# Reworking a minibinder for a ChsH2 OB-fold protein

The target is the ChsH2 C-terminal OB-fold domain-containing protein from Sporosarcina.

Target sequence: MQEQEVSSKGSVYSYTDIHIAPAEFAHLAPYTVVLVQLDEAKVKVTVRMNSEVSIGDAVDLDHVENGAYVYTK

Starting minibinder: QKKYSSDASYDPDNGKWKVTQKDKDGKEKEPVEFDAKSSSSVDSAAKEAKKEYKDVSEEFLEILALTLHGLANFGLGGYFVFFL

Computed backbone of the complex, before any changes:
């Protein structure tokens, strides 16, 4: 369950499609690393997404997996 | 002037990322290589990328370089926090 007092909601600022990943994550490739501008903070976070993204998409935290934040639309 | 997307592939044999930026029309820029293993500074990687991606903001290039370095060396699953 996501933390409502500190919003994880944001918008896609940029993204990078990972086609071949380092060994620890090679089995997950291909995936997308997304730079998310948080709505309520002056920070950007890098997260993973497994779905199609476009610049400006509204996104939010789905779950944490092995230390990685996984976002969805 | 922000870019719409990048594609990255890691080459484990030489420890480098090969990154291709596309503009809004889908035209590919010359690929840039980041040395993920031997880089002493993310600044060096950002400066090399800036030579090819002249119309991309320096802060985007720094964030990209940090993200790729973290993926290659620290096993991060695509998570970084950047302050601007």
């Amino acid at each position: 369950m996501q933390e409502q007092e500190v919003s994880s909601k944001g918008s896609v600022y940029s993204y990078t499609d990972i086609h071949i990943a380092p060994a620890e994550f090679a089995h997950l490739a291909p995936y997308t690393v997304v730079l998310v501008q948080l709505d309520e903070a002056k920070v950007k976070v890098t997260v993973r997404m497994n779905s199609e993204v476009s610049i400006g998409d509204a996104v939010d935290l789905d779950h944490v997996e092995n230390g990685a934040y996984v976002y969805t639309k | 002037q922000k870019k719409y997307s990048s594609d990255a592939s890691y080459d484990p044999d030489n420890g480098k990322w090969k990154v291709t930026q596309k503009d809004k029309d889908g035209k590919e820029k010359e690929p840039v290589e980041f040395d993920a293993k031997s880089s002493s500074s993310v600044d060096s990687a950002a400066k090399e990328a800036k030579k090819e991606y002249k119309d991309v903001s320096e802060e985007f290039l720094e964030i990209l370089a940090l993200t790729l370095h973290g993926l290659a060396n620290f096993g991060l699953g695509g998570y970084f926090v950047f302050f601007l």

None of these binders has been made or tested, so every structure and binding effect is a prediction.

## Trial 1: L84I

With L84I in place, the target is predicted to be engaged about as well as by the parent, meaning the best design so far (here, the starting one). The binder's terminal Leu84 rests against target Lys44, while Ile84 rests against Lys42 in a shifted pose. Either greasy side chain can lie along a lysine's hydrocarbon stem, which may explain the even trade. Leu84 stays.

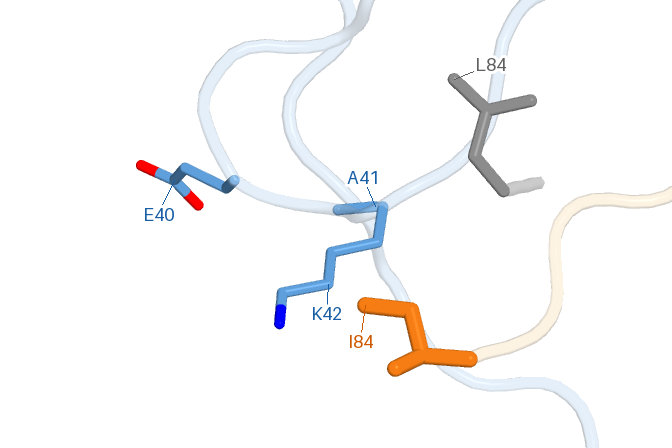
L84I near target Glu40, Ala41 and Lys42, with the old binder overlaid on the new pose, the old side chain gray, the new one orange and target residues blue. Here and below, any dashes link polar atoms that lie close in one sampled model; a bond that most other predictions lack is treated as absent in the text.

## Trial 2: W17Y

W17Y gives a binder that is likely looser than the parent. Trp17, on the binder's second strand, covers target Ile18 and Pro22. With tyrosine there, no reliable pose emerges. The smaller, more polar ring may be unable to span this nonpolar patch, and the tryptophan is kept.

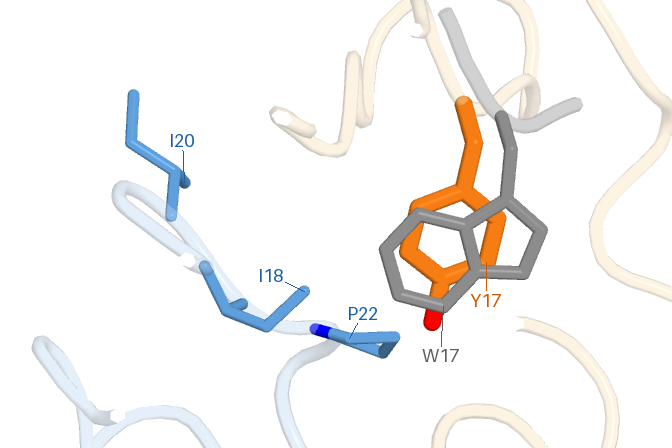
W17Y with target Ile18, Ile20 and Pro22.

## Trial 3: A8V

When A8V is introduced, predicted binding weakens. Ala8 lies in the binder's first strand, where its backbone hydrogen-bonds to the backbones of target Asp17 and His19, as in a shared β-sheet. The valine variant cannot be placed with confidence. Valine usually suits strands, so the trouble may be a lack of room for its branched side chain. Ala8 remains.

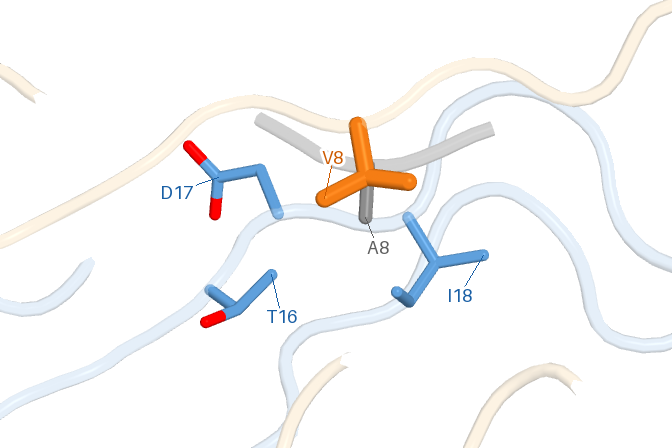
A8V beside target Thr16, Asp17 and Ile18.

## Trial 4: D7E and S9P

The expected effect of D7E with S9P is detrimental. In the parent's first strand, Asp7 hydrogen-bonds to and leans on target His19, and Ser9 touches target Ile20. The variant has no dependable pose. Glutamate keeps the charge but lengthens the reach, while proline removes a backbone NH and fits poorly within a strand. Either could be responsible, and neither is adopted.

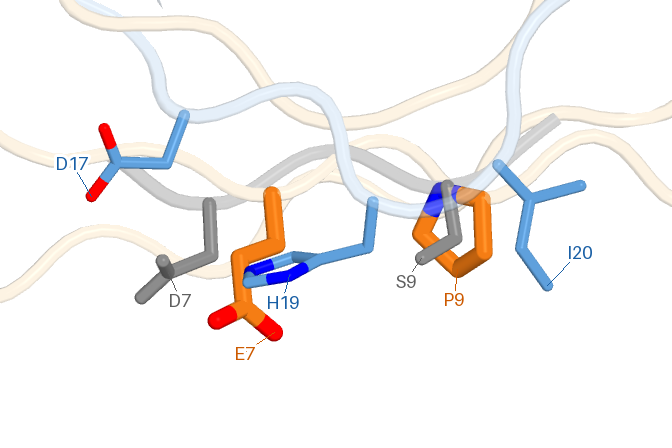
D7E and S9P, overlaid on the parent's pose, with target Asp17, His19 and Ile20.

## Trial 5: Y10E

Compared with the parent, the binder carrying Y10E shows a predicted loss of affinity. Tyr10, further along the first strand, pairs its backbone with target Ile20 and sits against Ala21 and Pro22. With Glu10, the binder's position becomes uncertain. A carboxylate is probably a poor substitute for an aromatic ring on this nonpolar loop, so Tyr10 stays.

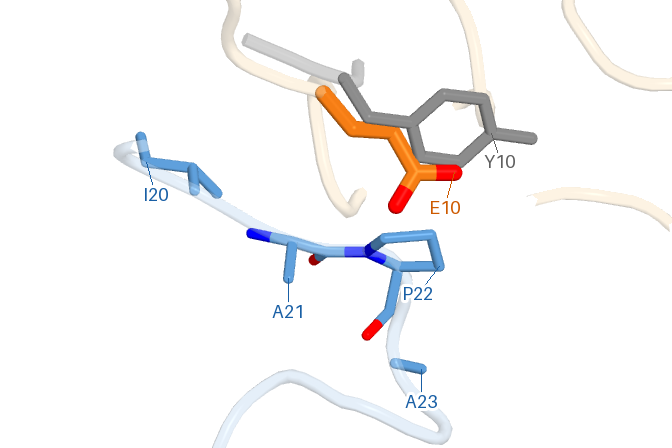
Y10E next to target Ile20, Ala21, Pro22 and Ala23.

## Trial 6: D7L

D7L is predicted to make the binder hold the target less well. Binder Asp7 sits near target Asp17, so removing its negative charge might seem helpful. But leucine also gives up the hydrogen bond to target His19, and no trustworthy pose results. That polar contact may be worth more than the repulsion costs. Asp7 is retained.

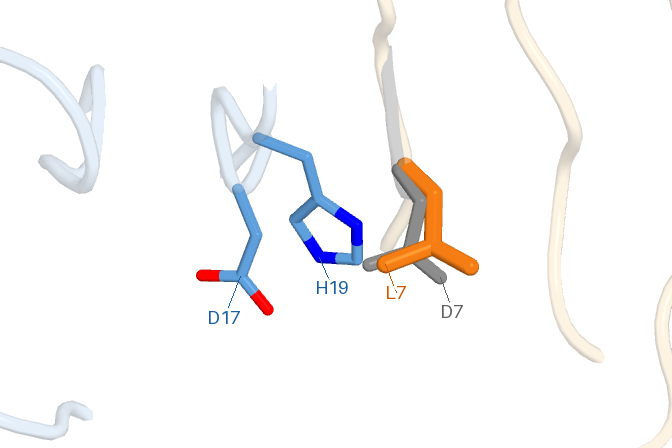
D7L with target Asp17 and His19.

## Trial 7: K2P and Y79A

With K2P and Y79A in place, the modelled binder engages the target about as well as the parent. Both are loop positions. Binder Lys2 touches target Tyr13, whereas Pro2 has no lasting contact. Binder Tyr79 lies against target Tyr69, whereas Ala79 makes a backbone hydrogen bond with target Thr46. The new bond may offset the lost packing, though the pair cannot be separated. The parent is unchanged.

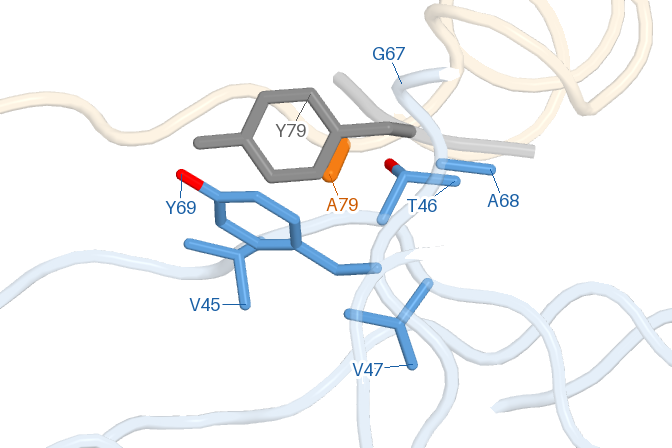
Y79A among target Val45, Thr46, Val47, Gly67, Ala68 and Tyr69.

## Trial 8: A8D

The A8D binder is expected to be looser than the parent. Ala8's backbone pairing with target Asp17 and His19 gives way to an unresolved pose. Aspartate brings a negative charge near target Asp17, but uncharged valine also scores a predicted loss here. The simplest inference covering both is that this position needs a small side chain, and alanine is kept.

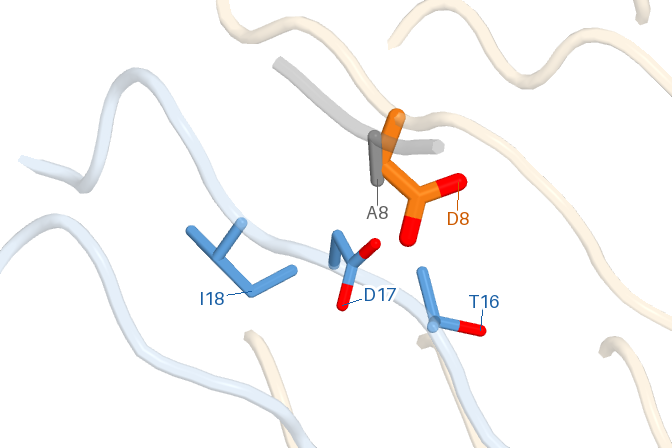
A8D beside target Thr16, Asp17 and Ile18.

## Trial 9: E59D

Introducing E59D leaves predicted binding essentially unchanged. Glu59, on the binder's second helix, only grazes target Tyr13, and the shorter aspartate makes no consistent contact. Such a marginal touch probably contributes little in this pose. Glu59 stays.

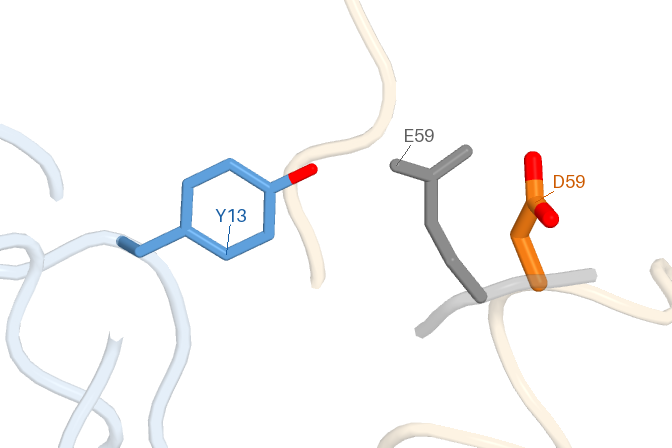
E59D near target Tyr13.

## Trial 10: S9Y

The computed effect of S9Y is neutral. Binder Ser9 touches target Ile20, and Tyr9 reaches both Ile20 and His19. Side chains alternate between the faces of a strand, so position 9 may have room that position 8 lacks. The extra contact brings no clear benefit, and serine remains.

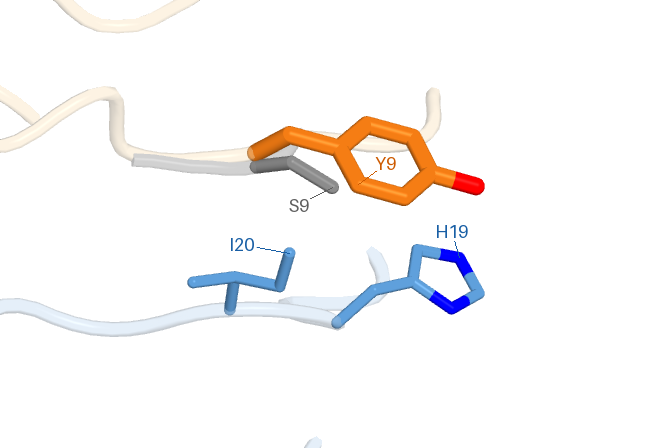
S9Y with target His19 and Ile20.

## Trial 11: S6V and F60I

Relative to the parent, the binder with S6V and F60I is predicted to lose affinity. Ser6, in the first strand, pairs its backbone with target Tyr15 and Asp17, while Phe60, in the second helix, has no regular contact with the target. The variant yields no convincing pose. Valine could crowd the strand pairing, or isoleucine could disturb the binder's own packing. Both replacements are dropped.

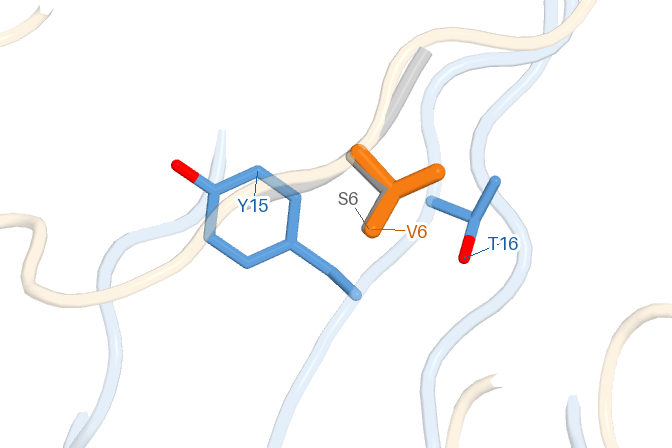
S6V beside target Tyr15 and Thr16.

## Trial 12: G75K

G75K makes the binder neither tighter nor looser in the prediction. Gly75, in a binder loop, brushes target Phe25, and Lys75 brushes target Asn66 instead. The pose shifts, and binder Leu84 picks up target Val6. The loop seems able to accommodate a long, charged side chain without profiting from it, so Gly75 is kept.

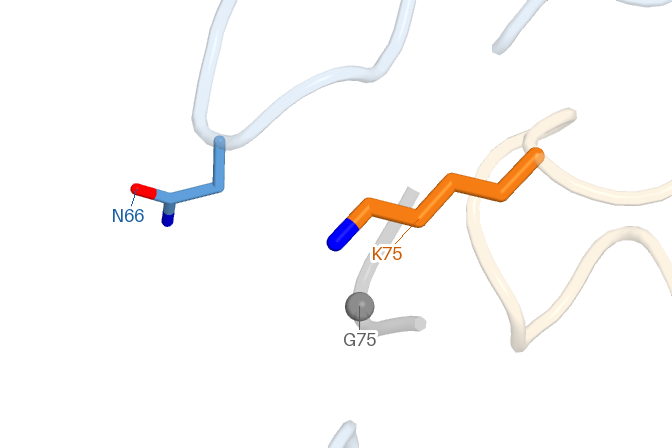
G75K near target Asn66, with the old binder overlaid on the new pose.

## Trial 13: F74N

With F74N in place, the target is predicted to be engaged far better than by the parent. Phe74, in the same binder loop, has no persistent contact with the target, and Asn74 only skims target Phe25 and Ala68. Elsewhere, binder Leu76 settles against target Phe25 and binder Glu59 against target Tyr13.

Asparagine's own contacts are too light to explain so large a gain. Exchanging a bulky ring for a small polar residue that suits turns may let the loop seat its neighbors better. This design becomes the parent.

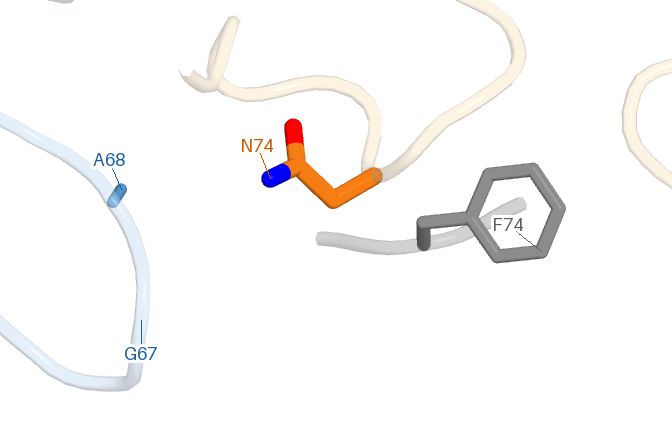
F74N near target Gly67 and Ala68, with the old binder overlaid on the new pose.

## Trial 14: E62R

E62R yields a binder that is likely far looser than the new parent. Glu62, on the second helix, forms a salt bridge with target Lys44, whereas Arg62 finds no stable partner. Reversing the charge plausibly turns attraction into repulsion.

The helix's other contacts also change. Binder Glu59 leaves target Tyr13, binder Ile63 takes over from Leu66 on target Leu35, and binder Thr67 moves from target Thr16 to Val33. Glu62 is retained.

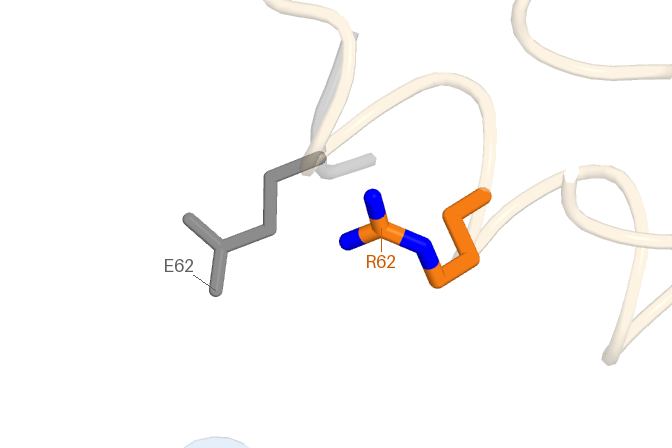
E62R, with the old binder overlaid on the new pose and no target residue close enough to draw.

## Trial 15: Q21I and F80A

When Q21I and F80A are introduced, modelled binding weakens. Position 21, on the binder's second strand, has no sustained target contact as either residue. In the binder's loop, Phe80 lightly touches target Lys44, Val45 and Thr46, while Ala80 bonds backbone to backbone with Thr46.

Despite that bond, binder Glu59, Leu66 and Thr67 lose their hold on target Tyr13, Leu35 and Thr16, respectively, with binder Ile63 moving onto Leu35. Similar losses accompany E62R, suggesting that the helix's seating matters. Neither replacement can be blamed alone, and neither is kept.

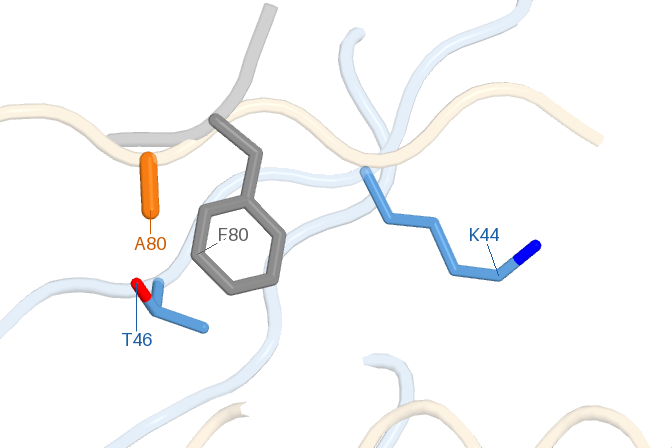
F80A with target Lys44 and Thr46.

## Trial 16: K22R

The predicted effect of K22R is favorable. Neither lysine nor arginine at this spot on the binder's second strand keeps a contact with the target, and the positive charge is preserved. Elsewhere, binder Tyr4 gains a backbone hydrogen bond to target Ser14, extending the contacts along the first strand. The benefit may be indirect, but the contacts do not show how it arises. K22R joins F74N in the parent.

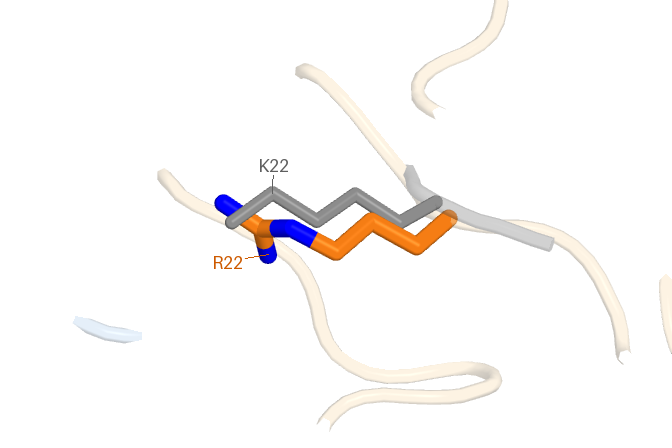
K22R, with no target residue close enough to draw.

## Trial 17: D7L

Compared with the updated parent, the binder carrying D7L shows a large predicted loss of affinity. Leu7 still leans on target His19 but cannot make Asp7's hydrogen bond to it. Binder Arg22 gains a salt bridge with target Asp17, yet binder Tyr4 and Gly75 lose backbone hydrogen bonds to target Ser14 and Tyr31, and binder Phe80 comes off target Val45.

Leucine has now lost ground in two backgrounds, which strengthens the inference that the bond to His19 helps align the binder. Asp7 stays.

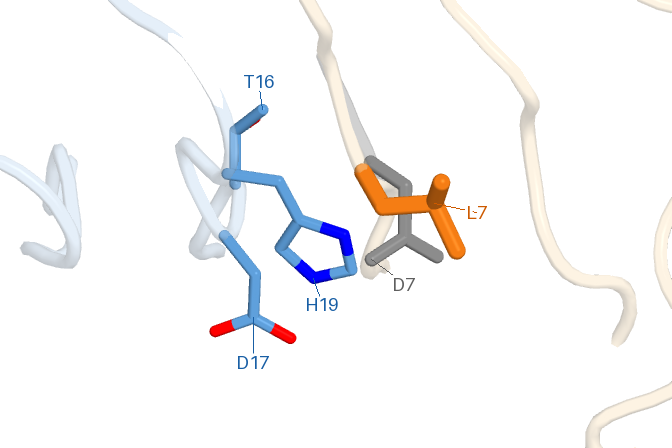
D7L with target Thr16, Asp17 and His19.

## Trial 18: Y4D and S9P

Y4D with S9P is expected to make binding far worse. In the parent's first strand, Tyr4 has its backbone hydrogen bond to target Ser14, and Ser9 touches target Ile20. The variant produces no credible pose. Since position 9 tolerates tyrosine, proline's backbone constraint is a likelier problem than its size. However, S9P is never tried alone, and aspartate is also a poor strand former. Both are discarded.

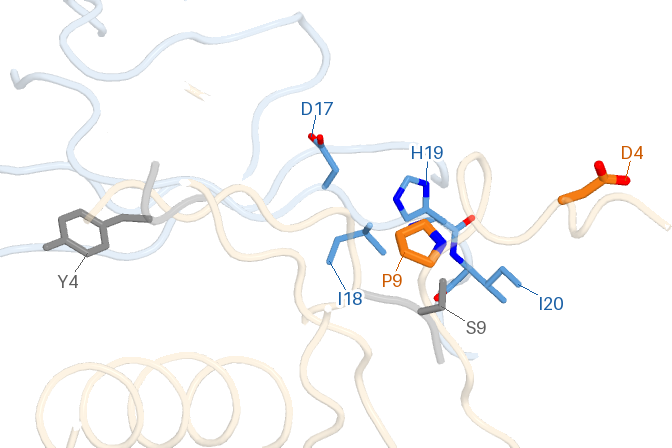
Y4D and S9P, overlaid on the parent's pose, with target Asp17, Ile18, His19 and Ile20.

## Trial 19: L76A and F80G

With L76A and F80G in place, the target is predicted to be engaged better than by the parent. Ala76 keeps Leu76's contact with target Phe25 and adds a backbone hydrogen bond to target Tyr31. Gly80 trades Phe80's packing on target Val45 for glancing contact with Val45, Thr46 and Tyr69.

The loop between them gains contacts too. Binder Gly77 makes a backbone hydrogen bond to target Arg48, Gly78 pairs with the backbone of target Tyr69, and Tyr79 lies against target Phe25. In exchange, binder Tyr4 and Glu59 lose hydrogen bonds to target Ser14 and Tyr13, and binder Asn74 slips off Phe25.

Smaller side chains may let the loop's backbone approach more closely. The credit belongs to the pair, especially as shrinking position 80 alongside Q21I brings no gain. Both replacements are carried forward.

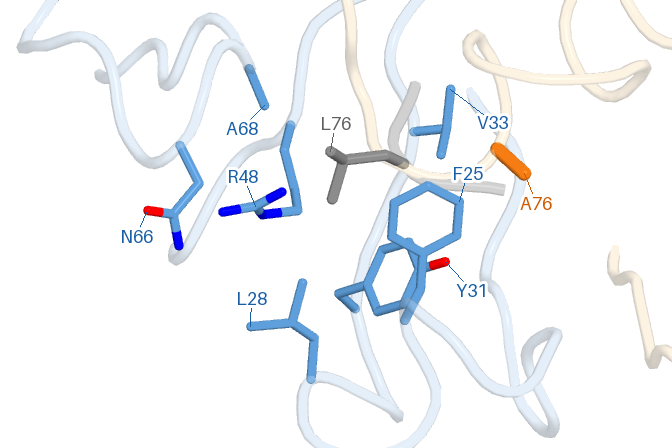
L76A among target Phe25, Leu28, Tyr31, Val33, Arg48, Asn66 and Ala68.

## The resulting design

The best design carries K22R, F74N, L76A and F80G. It is predicted to bind far better than the starting minibinder, with a confidently modelled interface.

Final sequence: QKKYSSDASYDPDNGKWKVTQRDKDGKEKEPVEFDAKSSSSVDSAAKEAKKEYKDVSEEFLEILALTLHGLANNGAGGYGVFFL

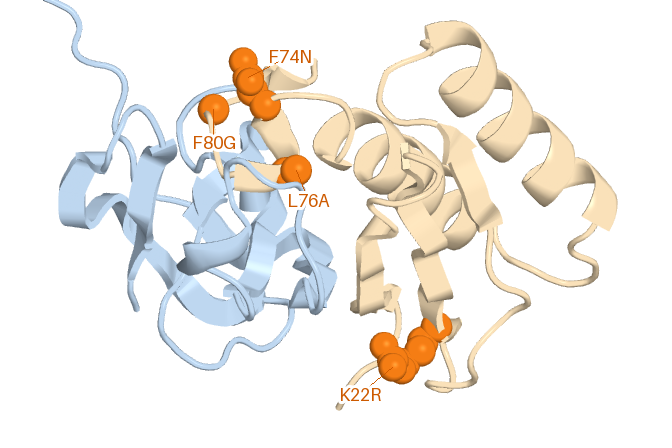
The whole final complex, with the target pale blue, the binder pale orange and the side chains that differ from the start shown as orange spheres.

## What this target wants from a binder

The predictions favor a binder that pairs its backbone with two stretches of the target. On one side, binder Ser6, Ala8 and Tyr10 run along target Tyr15 through Ile20. This region does best with small residues, particularly Ala8, and with Asp7 hydrogen-bonding to target His19. The large aromatics Tyr10 and Trp17 cover the nonpolar surface of target Ile18, Ala21 and Pro22.

On the other side, binder Val81 and Phe83 pair with target Thr46 and Lys44, one position along from the starting design's pairing. Hydrophobic side chains at binder positions 82 to 84 cover target Leu35, Val43 and Val45. On the binder's helix, Ile63 and Leu66 meet target Tyr13 and Leu35, and glutamate is preferred to arginine at position 62, probably because of target Lys44.

In the binder's connecting loop, the predictions favor less bulk: Asn74, and Ala76 together with Gly80. This loop offers backbone hydrogen bonds to target Tyr31, Arg48 and Tyr69, while its Tyr79 lies against target Phe25, Gly67 and Ala68. Arg22 is also favored, for reasons that remain unclear.

The changes to avoid, going by these models, are larger side chains at binder position 8, leucine at 7, glutamate at 10, tyrosine at 17 and a charge reversal at 62. Proline within the first strand is also suspect, though it appears only in combination with other replacements.